# Antibody mutations against an Alicyclobacillus DUF6504 domain-containing protein

Target, the DUF6504 domain-containing protein: MSRLVRRPLAVLRWKDDLPLSFVYEGQRHQVRWILDEWWEMGEWWRAGRDRRMVRVWTDVGACMDLECEEGVWRVYRIWD

Starting antibody Fv, with heavy (HC) and light (LC) chains each numbered sequentially: VH: QVQLVQSGAEVKKPGASVKVSCKAFGYTLLDYLIHWVRQAPGQGLEWVGWIMIIGPATDYAQKFQGRVTMTRDTSISTAYMELSRLRSDDTAVYYCARSSLMGGYLDIWGQGTMVTVSS VL: DIQMTQSPSSVSASVGDRVTIACRASESTDNRLNWYQQRPGKAPQLLIYAASTLQSGVPSRFSGSGSGTDFTLTINSLQPEDFATYYCQQNLGNDLTFGGGTKLEIK

Predicted structure:
């Protein structure tokens, strides 16, 4: 089961231009595994249309899809 | 025109607390981190911590853990730093500065607030 | 913590000189290294971010280079307003660390 959240995160540490650790809703997350990476195309009528997507598993047991659009990362989806 | 404006200079005795304010103009405070950086007279820059405005999160340098509290009031676009149990070596100019939530460079700085701790 | 070592701690130079300031990180910061200028009595101001990108309004005589652990700020043809203290700062993490500073003085 998943929930679209599309909410901001604050990056705590970077590795290879990915958020290695971050804060989401007051909780610190350390990425343990990168489970998948892909691109999602944006709407053809909008600038900045493509988003880099990364599925991560974190130290607190969370599975999340992170999205990056124009250098800004957000939590896109939470898998629970 | 984006700027951060800080509260005025403070003179305190050892053991007291100080609370410095940092008010944002010309942008939405919610989309940024506010960092606090201090500078003792004649010395370099020392990071104190940051506050995430949109969600309740802070991070403090180990040196200040237990003595510093950072808060915000989004209704007046203001961030605060409170430092307790002041010592003479806390005498410094305290700056607020912003970064994006992605972290990084501090593109806008407040003018600084001199805090003098003397017996 | 990522420790930043700046050198030299001070340098004397004349208007028109070329000055190079070094910054070394204790571990790779990729290109996540920034430079600030602080004039006496003023707040620091951002000069360069991402190792080499000039902040808007910064004169082209300033340049940054390097990646990983070793970074350089270069000022070509020094001007009177450039006599200040310069700090490097890493942002690989949001627990920021600054170099110790390099004071640039008139010879």
């Amino acid at each position: 089961m998943s929930r679209l959240v599309r909410r901001p995160l604050a990056v705590l540490r970077w590795k290879d231009d990915l958020p290695l650790s971050f804060v989401y809703e007051g909780q610190r997350h350390q990425v343990r595994w990168i489970l998948d990476e892909w691109w999602e195309m944006g709407e053809w009528w909008r600038a900045g249309r493509d988003r880099r997507m990364v599925r991560v598993w974190t130290d607190v047991g969370a599975c999340m899809d992170l999205e990056c659009e124009e250098g800004v990362w957000r939590v896109y989806r939470i898998w629970d | 025109q984006v700027q951060l404006v800080q509260s005025g200079a403070e003179v305190k005795k050892p053991g007291a607390s100080v609370k410095v304010s940092c008010k944002a103009f010309g942008y939405t405070l919610l989309d940024y981190l506010i960092h606090w950086v201090r500078q003792a007279p004649g010395q370099g820059l020392e990071w104190v911590g940051w506050i995430m405005i949109i969600g309740p999160a802070t991070d403090y340098a180990q040196k200040f853990q237990g003595r510093v509290t950072m808060t915000r009031d989004t209704s007046i676009s203001t961030a605060y730093m409170e430092l307790s149990r002041l010592r003479s070596d806390d005498t410094a100019v305290y700056y607020c500065a912003r970064s994006s939530l992605m972290g990084g460079y501090l593109d806008i700085w407040g003018q600084g607030t001199m805090v003098t701790v003397s017996s | 913590d990522i420790q930043m070592t700046q050198s030299p701690s001070s340098v004397s130079a004349s208007v028109g000189d070329r000055v190079t300031i070094a910054c070394r990180a204790s571990e790779s910061t990729d290109n996540r290294l920034n430079w600030y200028q602080q004039r006496p009595g003023k707040a620091p101001q951002l000069l360069i971010y991402a190792a080499s990108t000039l902040q808007s309004g910064v004169p082209s005589r300033f340049s940054g280079s390097g990646s990983g652990t070793d970074f350089t700020l270069t000022i070509n043809s020094l001007q009177p307003e450039d006599f200040a203290t310069y700090y490097c700062q890493q942002n690989l993490g949001n627990d920021l660390t600054f170099g110790g500073g390099t004071k640039l003085e008139i010879k």

Structures and binding effects alike come from a computer model, not from measurement.

## HC Trp50Lys/Leu101Val and LC Leu92Phe

In the starting design, the first reference, HC Trp50 rests against target Leu12, HC Leu101 against target Ala10 and LC Leu92 against target Trp14. Both leucines also hydrogen-bond to the target backbone. What happens when they become lysine, valine and phenylalanine, respectively?

Result: The mutant scores far below the reference, with no reliable binding pose. Disrupted nonpolar packing is a plausible cause, but no single mutation can be blamed.

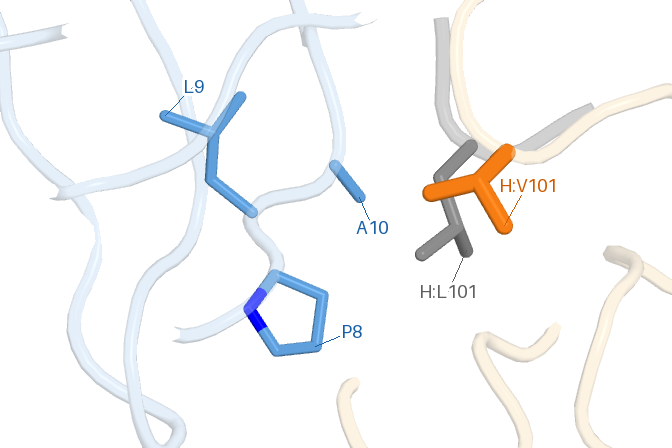
HC Leu101Val is overlaid on the reference pose, old side chain gray and new orange, with target Pro8, Leu9 and Ala10 in blue. Dashes in these pictures mark polar contacts in a single prediction; only those that persist from model to model count as bonds in the text.

## HC Met52Ile

HC Met52, in CDR-H2, only grazes target Leu9, Ala10 and Val23. How does a branched isoleucine compare?

Result: Predicted binding is essentially unchanged, and methionine stays. Ile52 settles against target Ala10 and Val23, suggesting that this patch accepts either hydrophobic side chain.

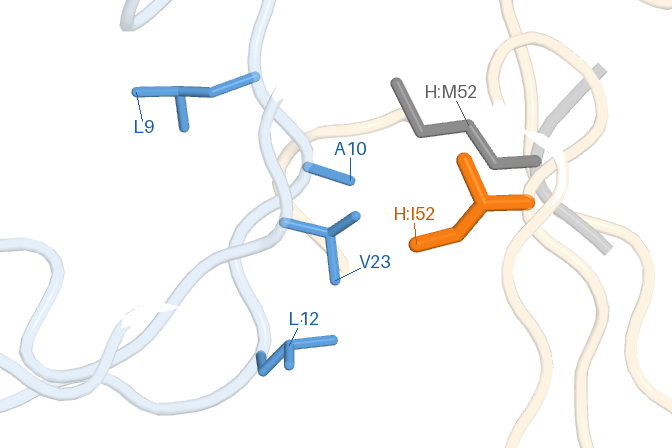
HC Met52Ile is shown with target Leu9, Ala10, Leu12 and Val23.

## HC Trp50His/Asp59Trp and LC Arg32Ile

HC Trp50 touches target Leu12, and HC Asp59 forms a salt bridge with target Arg28. LC Arg32 lies against target Trp14 and pairs with target Asp17. What do histidine, tryptophan and isoleucine do in their places?

Result: They are predicted to impair binding severely. No dependable pose emerges, perhaps because both salt bridges are removed as the ring beside target Leu12 shrinks.

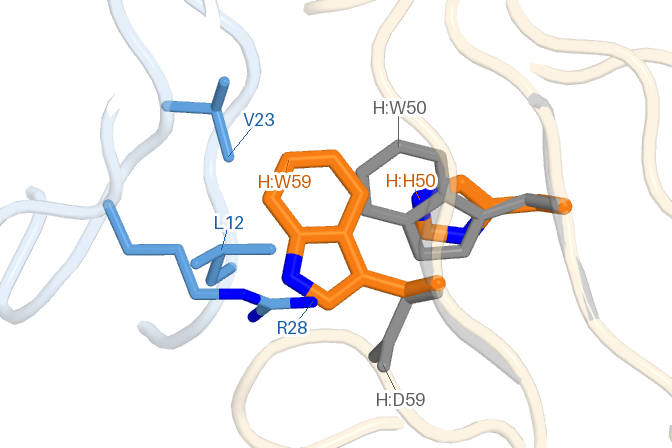
HC Asp59Trp and Trp50His are overlaid on the reference pose near target Leu12, Val23 and Arg28.

## LC Glu27Asp/Asn94Asp

LC Glu27 forms a salt bridge with target Arg13, while LC Asn94 hydrogen-bonds to the backbone of target Val11 and Leu12. Can aspartate serve at both positions?

Result: This pair scores far below the reference and cannot be placed with confidence. Aspartate is shorter than glutamate and lacks asparagine's side-chain hydrogen-bond donor, so either mutation could break a polar contact.

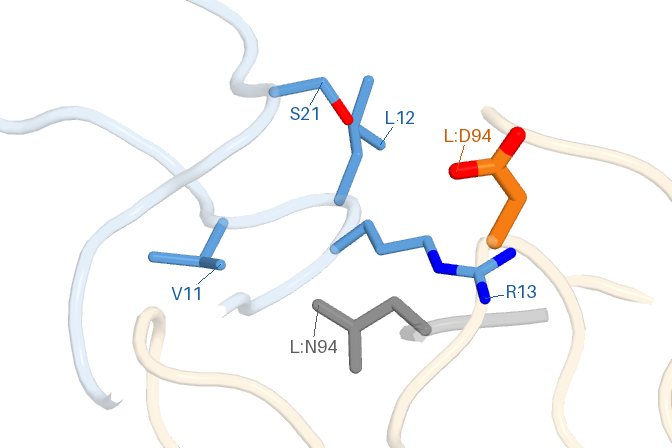
LC Asn94Asp is overlaid on the reference pose near target Val11, Leu12 and Arg13.

## HC Asp59Ile and LC Thr29Ile/Asn91Ser

HC Asp59 pairs with target Arg28, LC Thr29 has no steady target contact, and LC Asn91 brushes target Trp14. What follows from two isoleucines and a serine?

Result: The combination is predicted to improve binding greatly and becomes the reference. HC Ile59 trades the salt bridge for contact with target Leu12, and HC Met52 now rests on target Leu9. The LC positions gain no contacts, so added hydrophobic packing is a likely reason, although this mutant does not separate the three mutations.

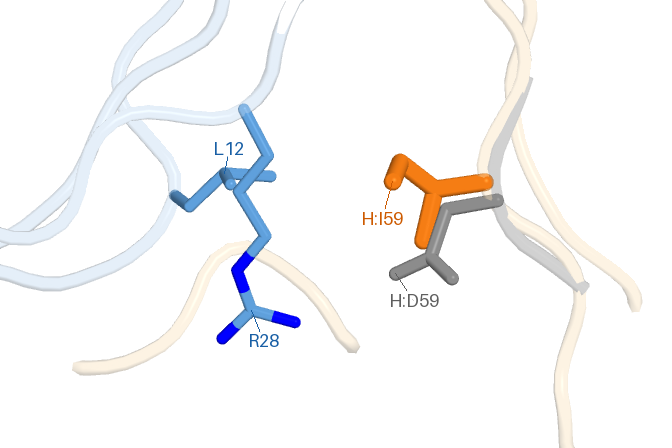
HC Asp59Ile is shown with target Leu12 and Arg28.

## HC Met102Asn and LC Arg32Tyr/Gly93Thr

HC Met102, in CDR-H3, nestles among target Val11, Trp14, Val72 and Trp73. LC Arg32 engages target Trp14 and Asp17, and LC Gly93 skims target Leu12 and Arg13. How do asparagine, tyrosine and threonine fare?

Result: They score below the reference. HC Asn102 hydrogen-bonds to the target backbone but loses target Val72, LC Tyr32 reduces the salt bridge to a hydrogen bond, and LC Thr93 meets target Arg13. HC Trp50 and Ile59 lose target Leu12, and HC Leu101 loses its backbone bond to target Val11. The new contacts apparently fail to offset these losses.

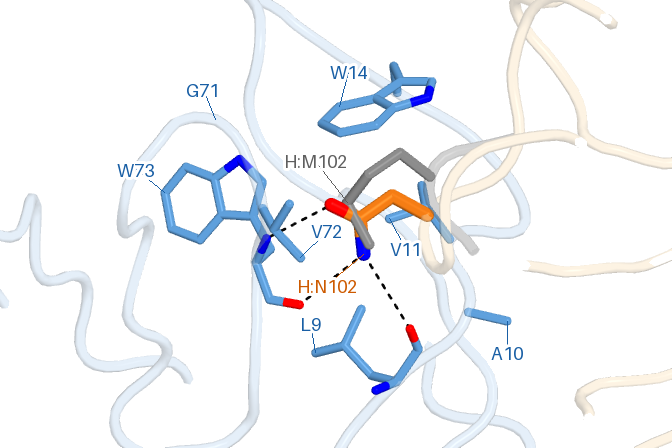
HC Met102Asn is shown with target Leu9, Val11, Trp14, Val72 and Trp73.

## HC Leu29Phe/Met102Thr and LC Arg32Tyr

HC Leu29 makes no steady target contact, whereas HC Met102 and LC Arg32 both touch target Trp14. What if they become phenylalanine, threonine and tyrosine?

Result: The mutant falls far below the reference, and its pose is uncertain. Threonine may be too short and polar for methionine's hydrophobic site, though its effect is not isolated.

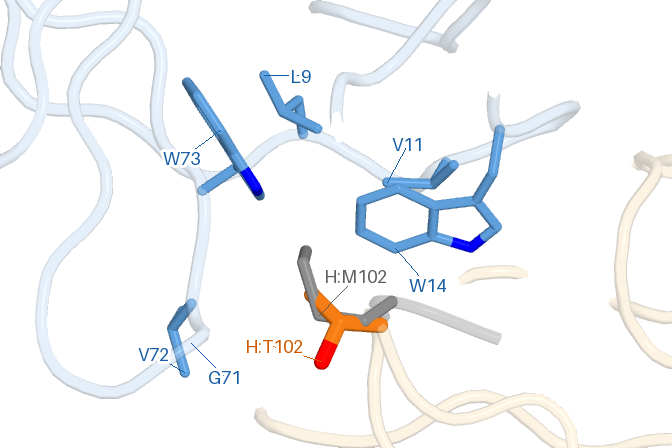
HC Met102Thr is overlaid on the reference pose among target Val11, Trp14, Val72 and Trp73.

## HC Leu101Ile

HC Leu101, in CDR-H3, touches target Ala10 and shares a backbone hydrogen bond with target Val11. Does its isomer, isoleucine, behave differently?

Result: This mutation alone is predicted to impair binding severely, leaving no trustworthy pose. Isoleucine branches closer to the backbone, which may hinder pairing with the target strand.

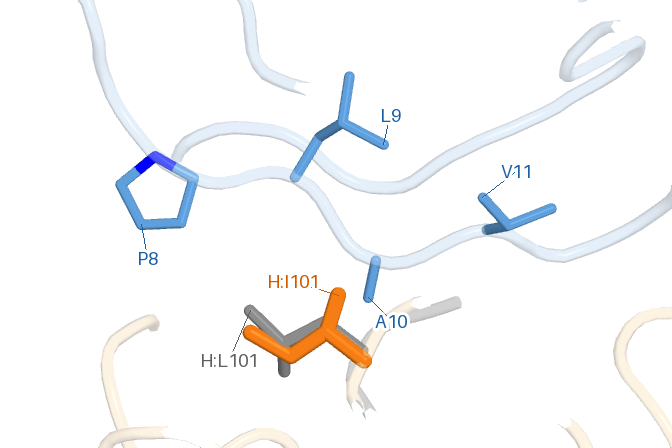
HC Leu101Ile is overlaid on the reference pose beside target Pro8, Leu9, Ala10 and Val11.

## HC Ile54Phe/Ala57Met and LC Ser91Val

HC Ile54 leans on target Pro8, HC Ala57 grazes target Val23 and Gly26, and LC Ser91 brushes target Trp14. What is the effect of phenylalanine, methionine and valine here?

Result: Together they score far below the reference. All three add bulk, so crowding is possible, but there is no reliable pose to confirm it.

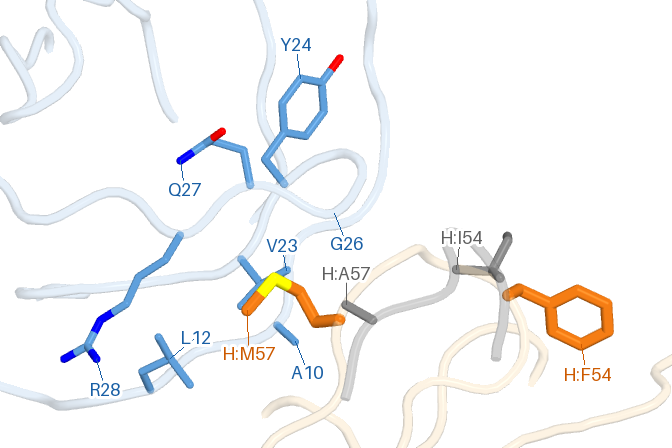
HC Ala57Met and Ile54Phe are overlaid on the reference pose near target residues including Ala10, Val23 and Gly26.

## HC Ile59Asp

HC Ile59, in CDR-H2, sits against target Leu12. What happens when it returns to aspartate?

Result: The reversal is predicted to impair binding, so isoleucine stays. Asp59 hardly reaches target Leu12 and does not recover its salt bridge. This isolates a benefit of isoleucine, probably from covering nonpolar surface.

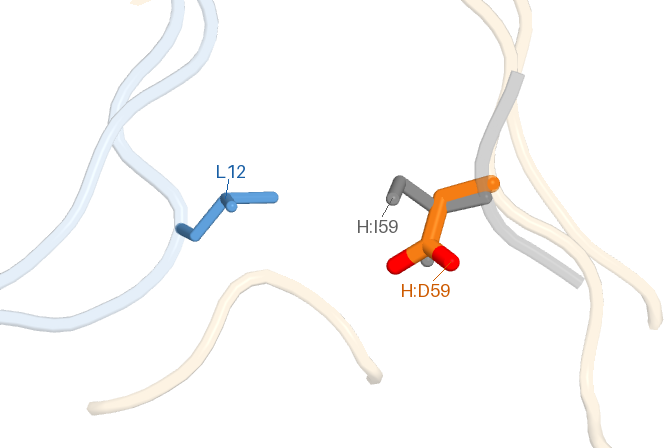
HC Ile59Asp is shown with target Leu12.

## HC Ile59Asn/Met102Glu

HC Ile59 contacts target Leu12, and HC Met102 occupies the cluster around target Trp14 and Trp73. How do asparagine and glutamate compare?

Result: The pair scores far below the reference, without a convincing pose. Both put polar groups against hydrophobic surface, and burying glutamate's charge could be especially costly.

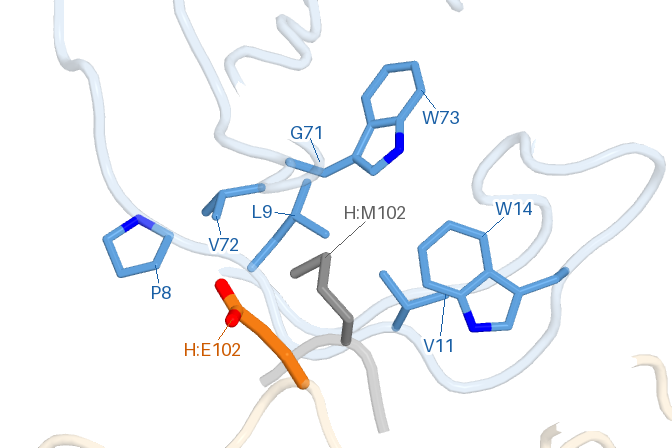
HC Met102Glu is shown with target Val11, Trp14, Val72 and Trp73.

## HC Leu101Met

HC Leu101 lies on target Ala10 and bonds to the backbone of target Val11. What does flexible, unbranched methionine do here?

Result: It scores below the reference. Met101 keeps both contacts and adds target Leu9, but HC Met52 loses its contact with that residue. Methionine seems to permit the backbone pairing more readily than isoleucine, while fitting its neighbors less well than leucine.

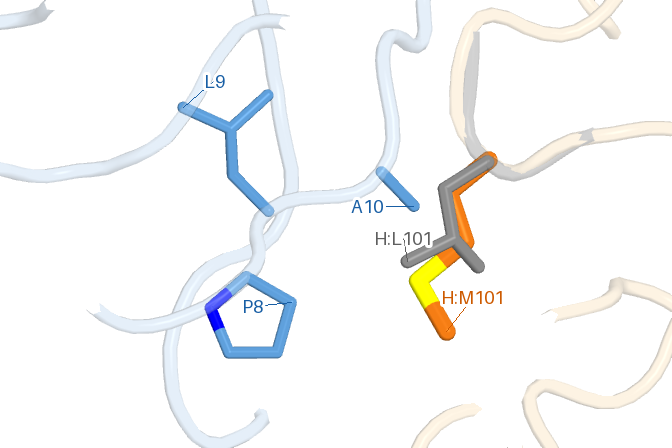
HC Leu101Met is shown with target Pro8, Leu9 and Ala10.

## HC Pro56His/Ile59Phe and LC Arg32Met

HC Pro56 skims target Gly26, HC Ile59 touches target Leu12, and LC Arg32 engages target Trp14 and Asp17. What comes of histidine, phenylalanine and methionine?

Result: These mutations are predicted to impair binding greatly, and the pose is unresolved. Losing the charge that pairs with target Asp17 may contribute, as may the larger rings in CDR-H2.

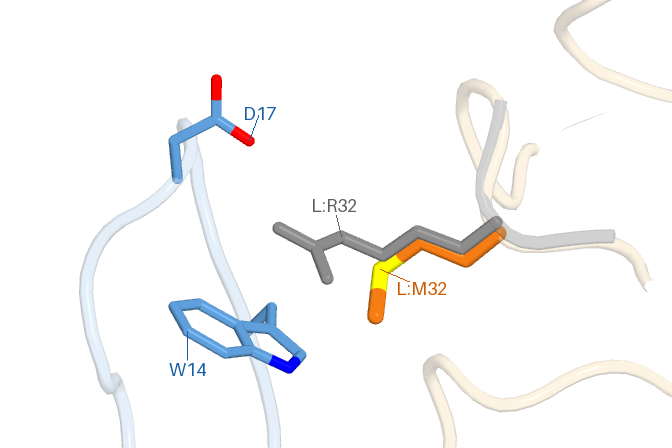
LC Arg32Met is overlaid on the reference pose beside target Trp14 and Asp17.

## LC Gly93Gln

LC Gly93, in CDR-L3, makes only glancing contact with target Leu12 and Arg13. What does a glutamine side chain change?

Result: It is predicted to improve binding, and the mutant becomes the reference. Gln93 lies along target Arg13 and hydrogen-bonds to it. Its length and amide group probably supply interactions that glycine cannot.

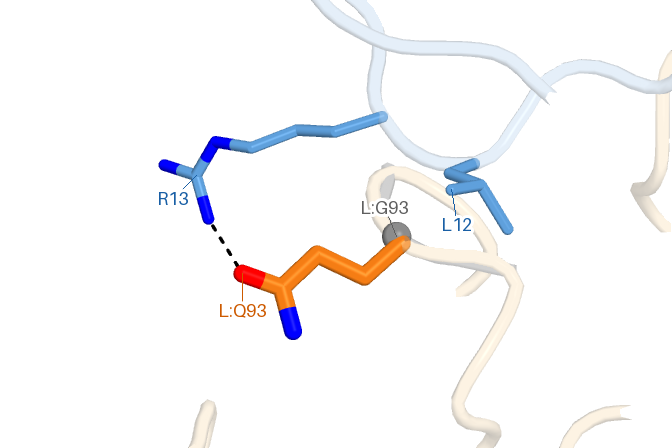
LC Gly93Gln is shown with target Leu12 and Arg13.

## HC Trp50Tyr/Ile54Thr/Leu101Ala

HC Trp50 touches target Leu12, HC Ile54 touches target Pro8, and HC Leu101 bonds to the backbone of target Val11. How do tyrosine, threonine and alanine perform?

Result: The mutant scores far below the reference and has no well-defined pose. Each side chain shrinks, which may remove too much hydrophobic surface at once.

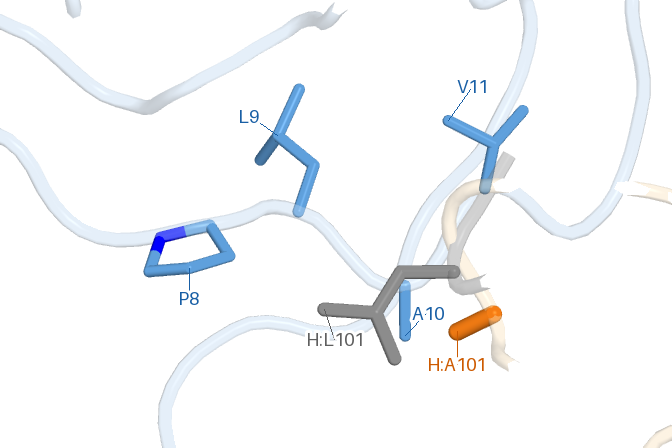
HC Leu101Ala is shown with target Pro8, Leu9, Ala10 and Val11.

## HC Leu29Phe/Pro56Gly

HC Leu29, in CDR-H1, has no lasting target contact, and HC Pro56, in CDR-H2, just reaches target Gly26. What happens with phenylalanine and glycine?

Result: The pair scores above the reference and is carried forward. Neither new residue steadily touches the target. HC Trp50 gains contacts with target Ala10 and Val23, while LC Asn94 loses its bond to target Val11. The loops may settle differently, but the contacts neither establish the cause nor show which mutation matters.

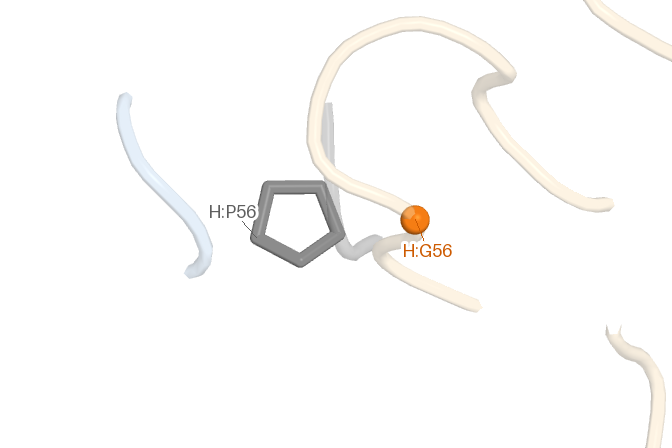
HC Pro56Gly is shown, with no target residue close enough to draw.

## HC Ile59Asn/Met102Pro and LC Ser91Asp

HC Ile59 now contacts target Leu12, Val23 and Arg28. HC Met102 sits in its hydrophobic cluster, with a backbone hydrogen bond to target Trp14, which LC Ser91 brushes. What do asparagine, proline and aspartate bring?

Result: They are predicted to impair binding severely, and no credible pose is found. Lost hydrophobic contacts, a CDR-H3 constrained by proline or the new charge could each be responsible.

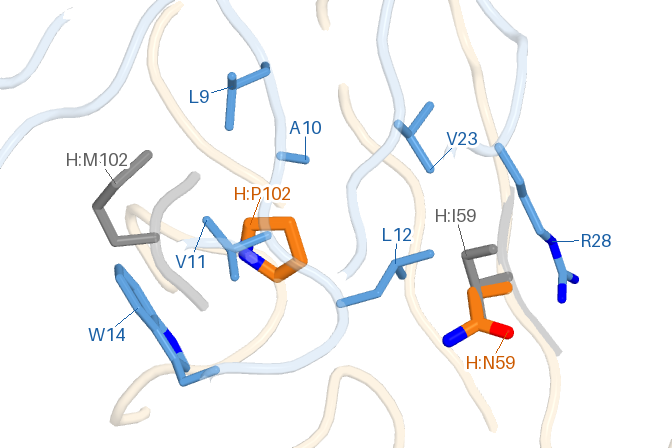
HC Met102Pro and Ile59Asn are overlaid on the reference pose near target Val11, Leu12, Trp14, Val23 and Arg28.

## What does this target want from a binder?

The best design carries HC Leu29Phe/Pro56Gly/Asp59Ile and LC Thr29Ile/Asn91Ser/Gly93Gln. It scores far above the start, with a confidently predicted interface.

Its sequence: VH: QVQLVQSGAEVKKPGASVKVSCKAFGYTFLDYLIHWVRQAPGQGLEWVGWIMIIGGATIYAQKFQGRVTMTRDTSISTAYMELSRLRSDDTAVYYCARSSLMGGYLDIWGQGTMVTVSS VL: DIQMTQSPSSVSASVGDRVTIACRASESIDNRLNWYQQRPGKAPQLLIYAASTLQSGVPSRFSGSGSGTDFTLTINSLQPEDFATYYCQQSLQNDLTFGGGTKLEIK

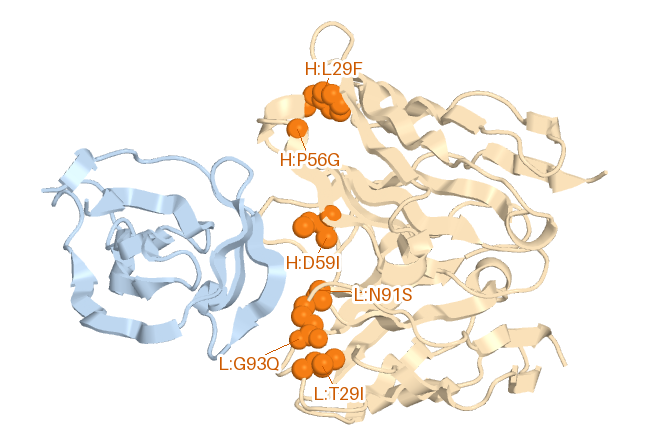
The final complex shows the target in pale blue and the binder in pale orange, with side chains that differ from the start as orange spheres.

The predictions favor backbone hydrogen bonds to the target strand from Ala10 to Trp14, made by HC Leu101, LC Leu92 and LC Asn94, surrounded by hydrophobic packing. HC Trp50 and Ile59 cover target Leu12 and Val23, HC Met52 and Ile54 meet the stretch around target Pro8, and HC Met102 lies among target Val11, Trp14, Val72 and Trp73. Long polar side chains complete the site, with LC Arg32 at target Asp17 and LC Gln93 at target Arg13, although the glutamine's hydrogen bond is absent from the final model.

Single mutations give the clearest predicted preferences: leucine over isoleucine or methionine at HC 101, isoleucine over aspartate at HC 59, glutamine over glycine at LC 93, and either methionine or isoleucine at HC 52. Combined mutants argue, less directly, against polar residues or proline at HC 102, replacing HC Trp50, removing the charge at LC 32, and aspartate at LC 94.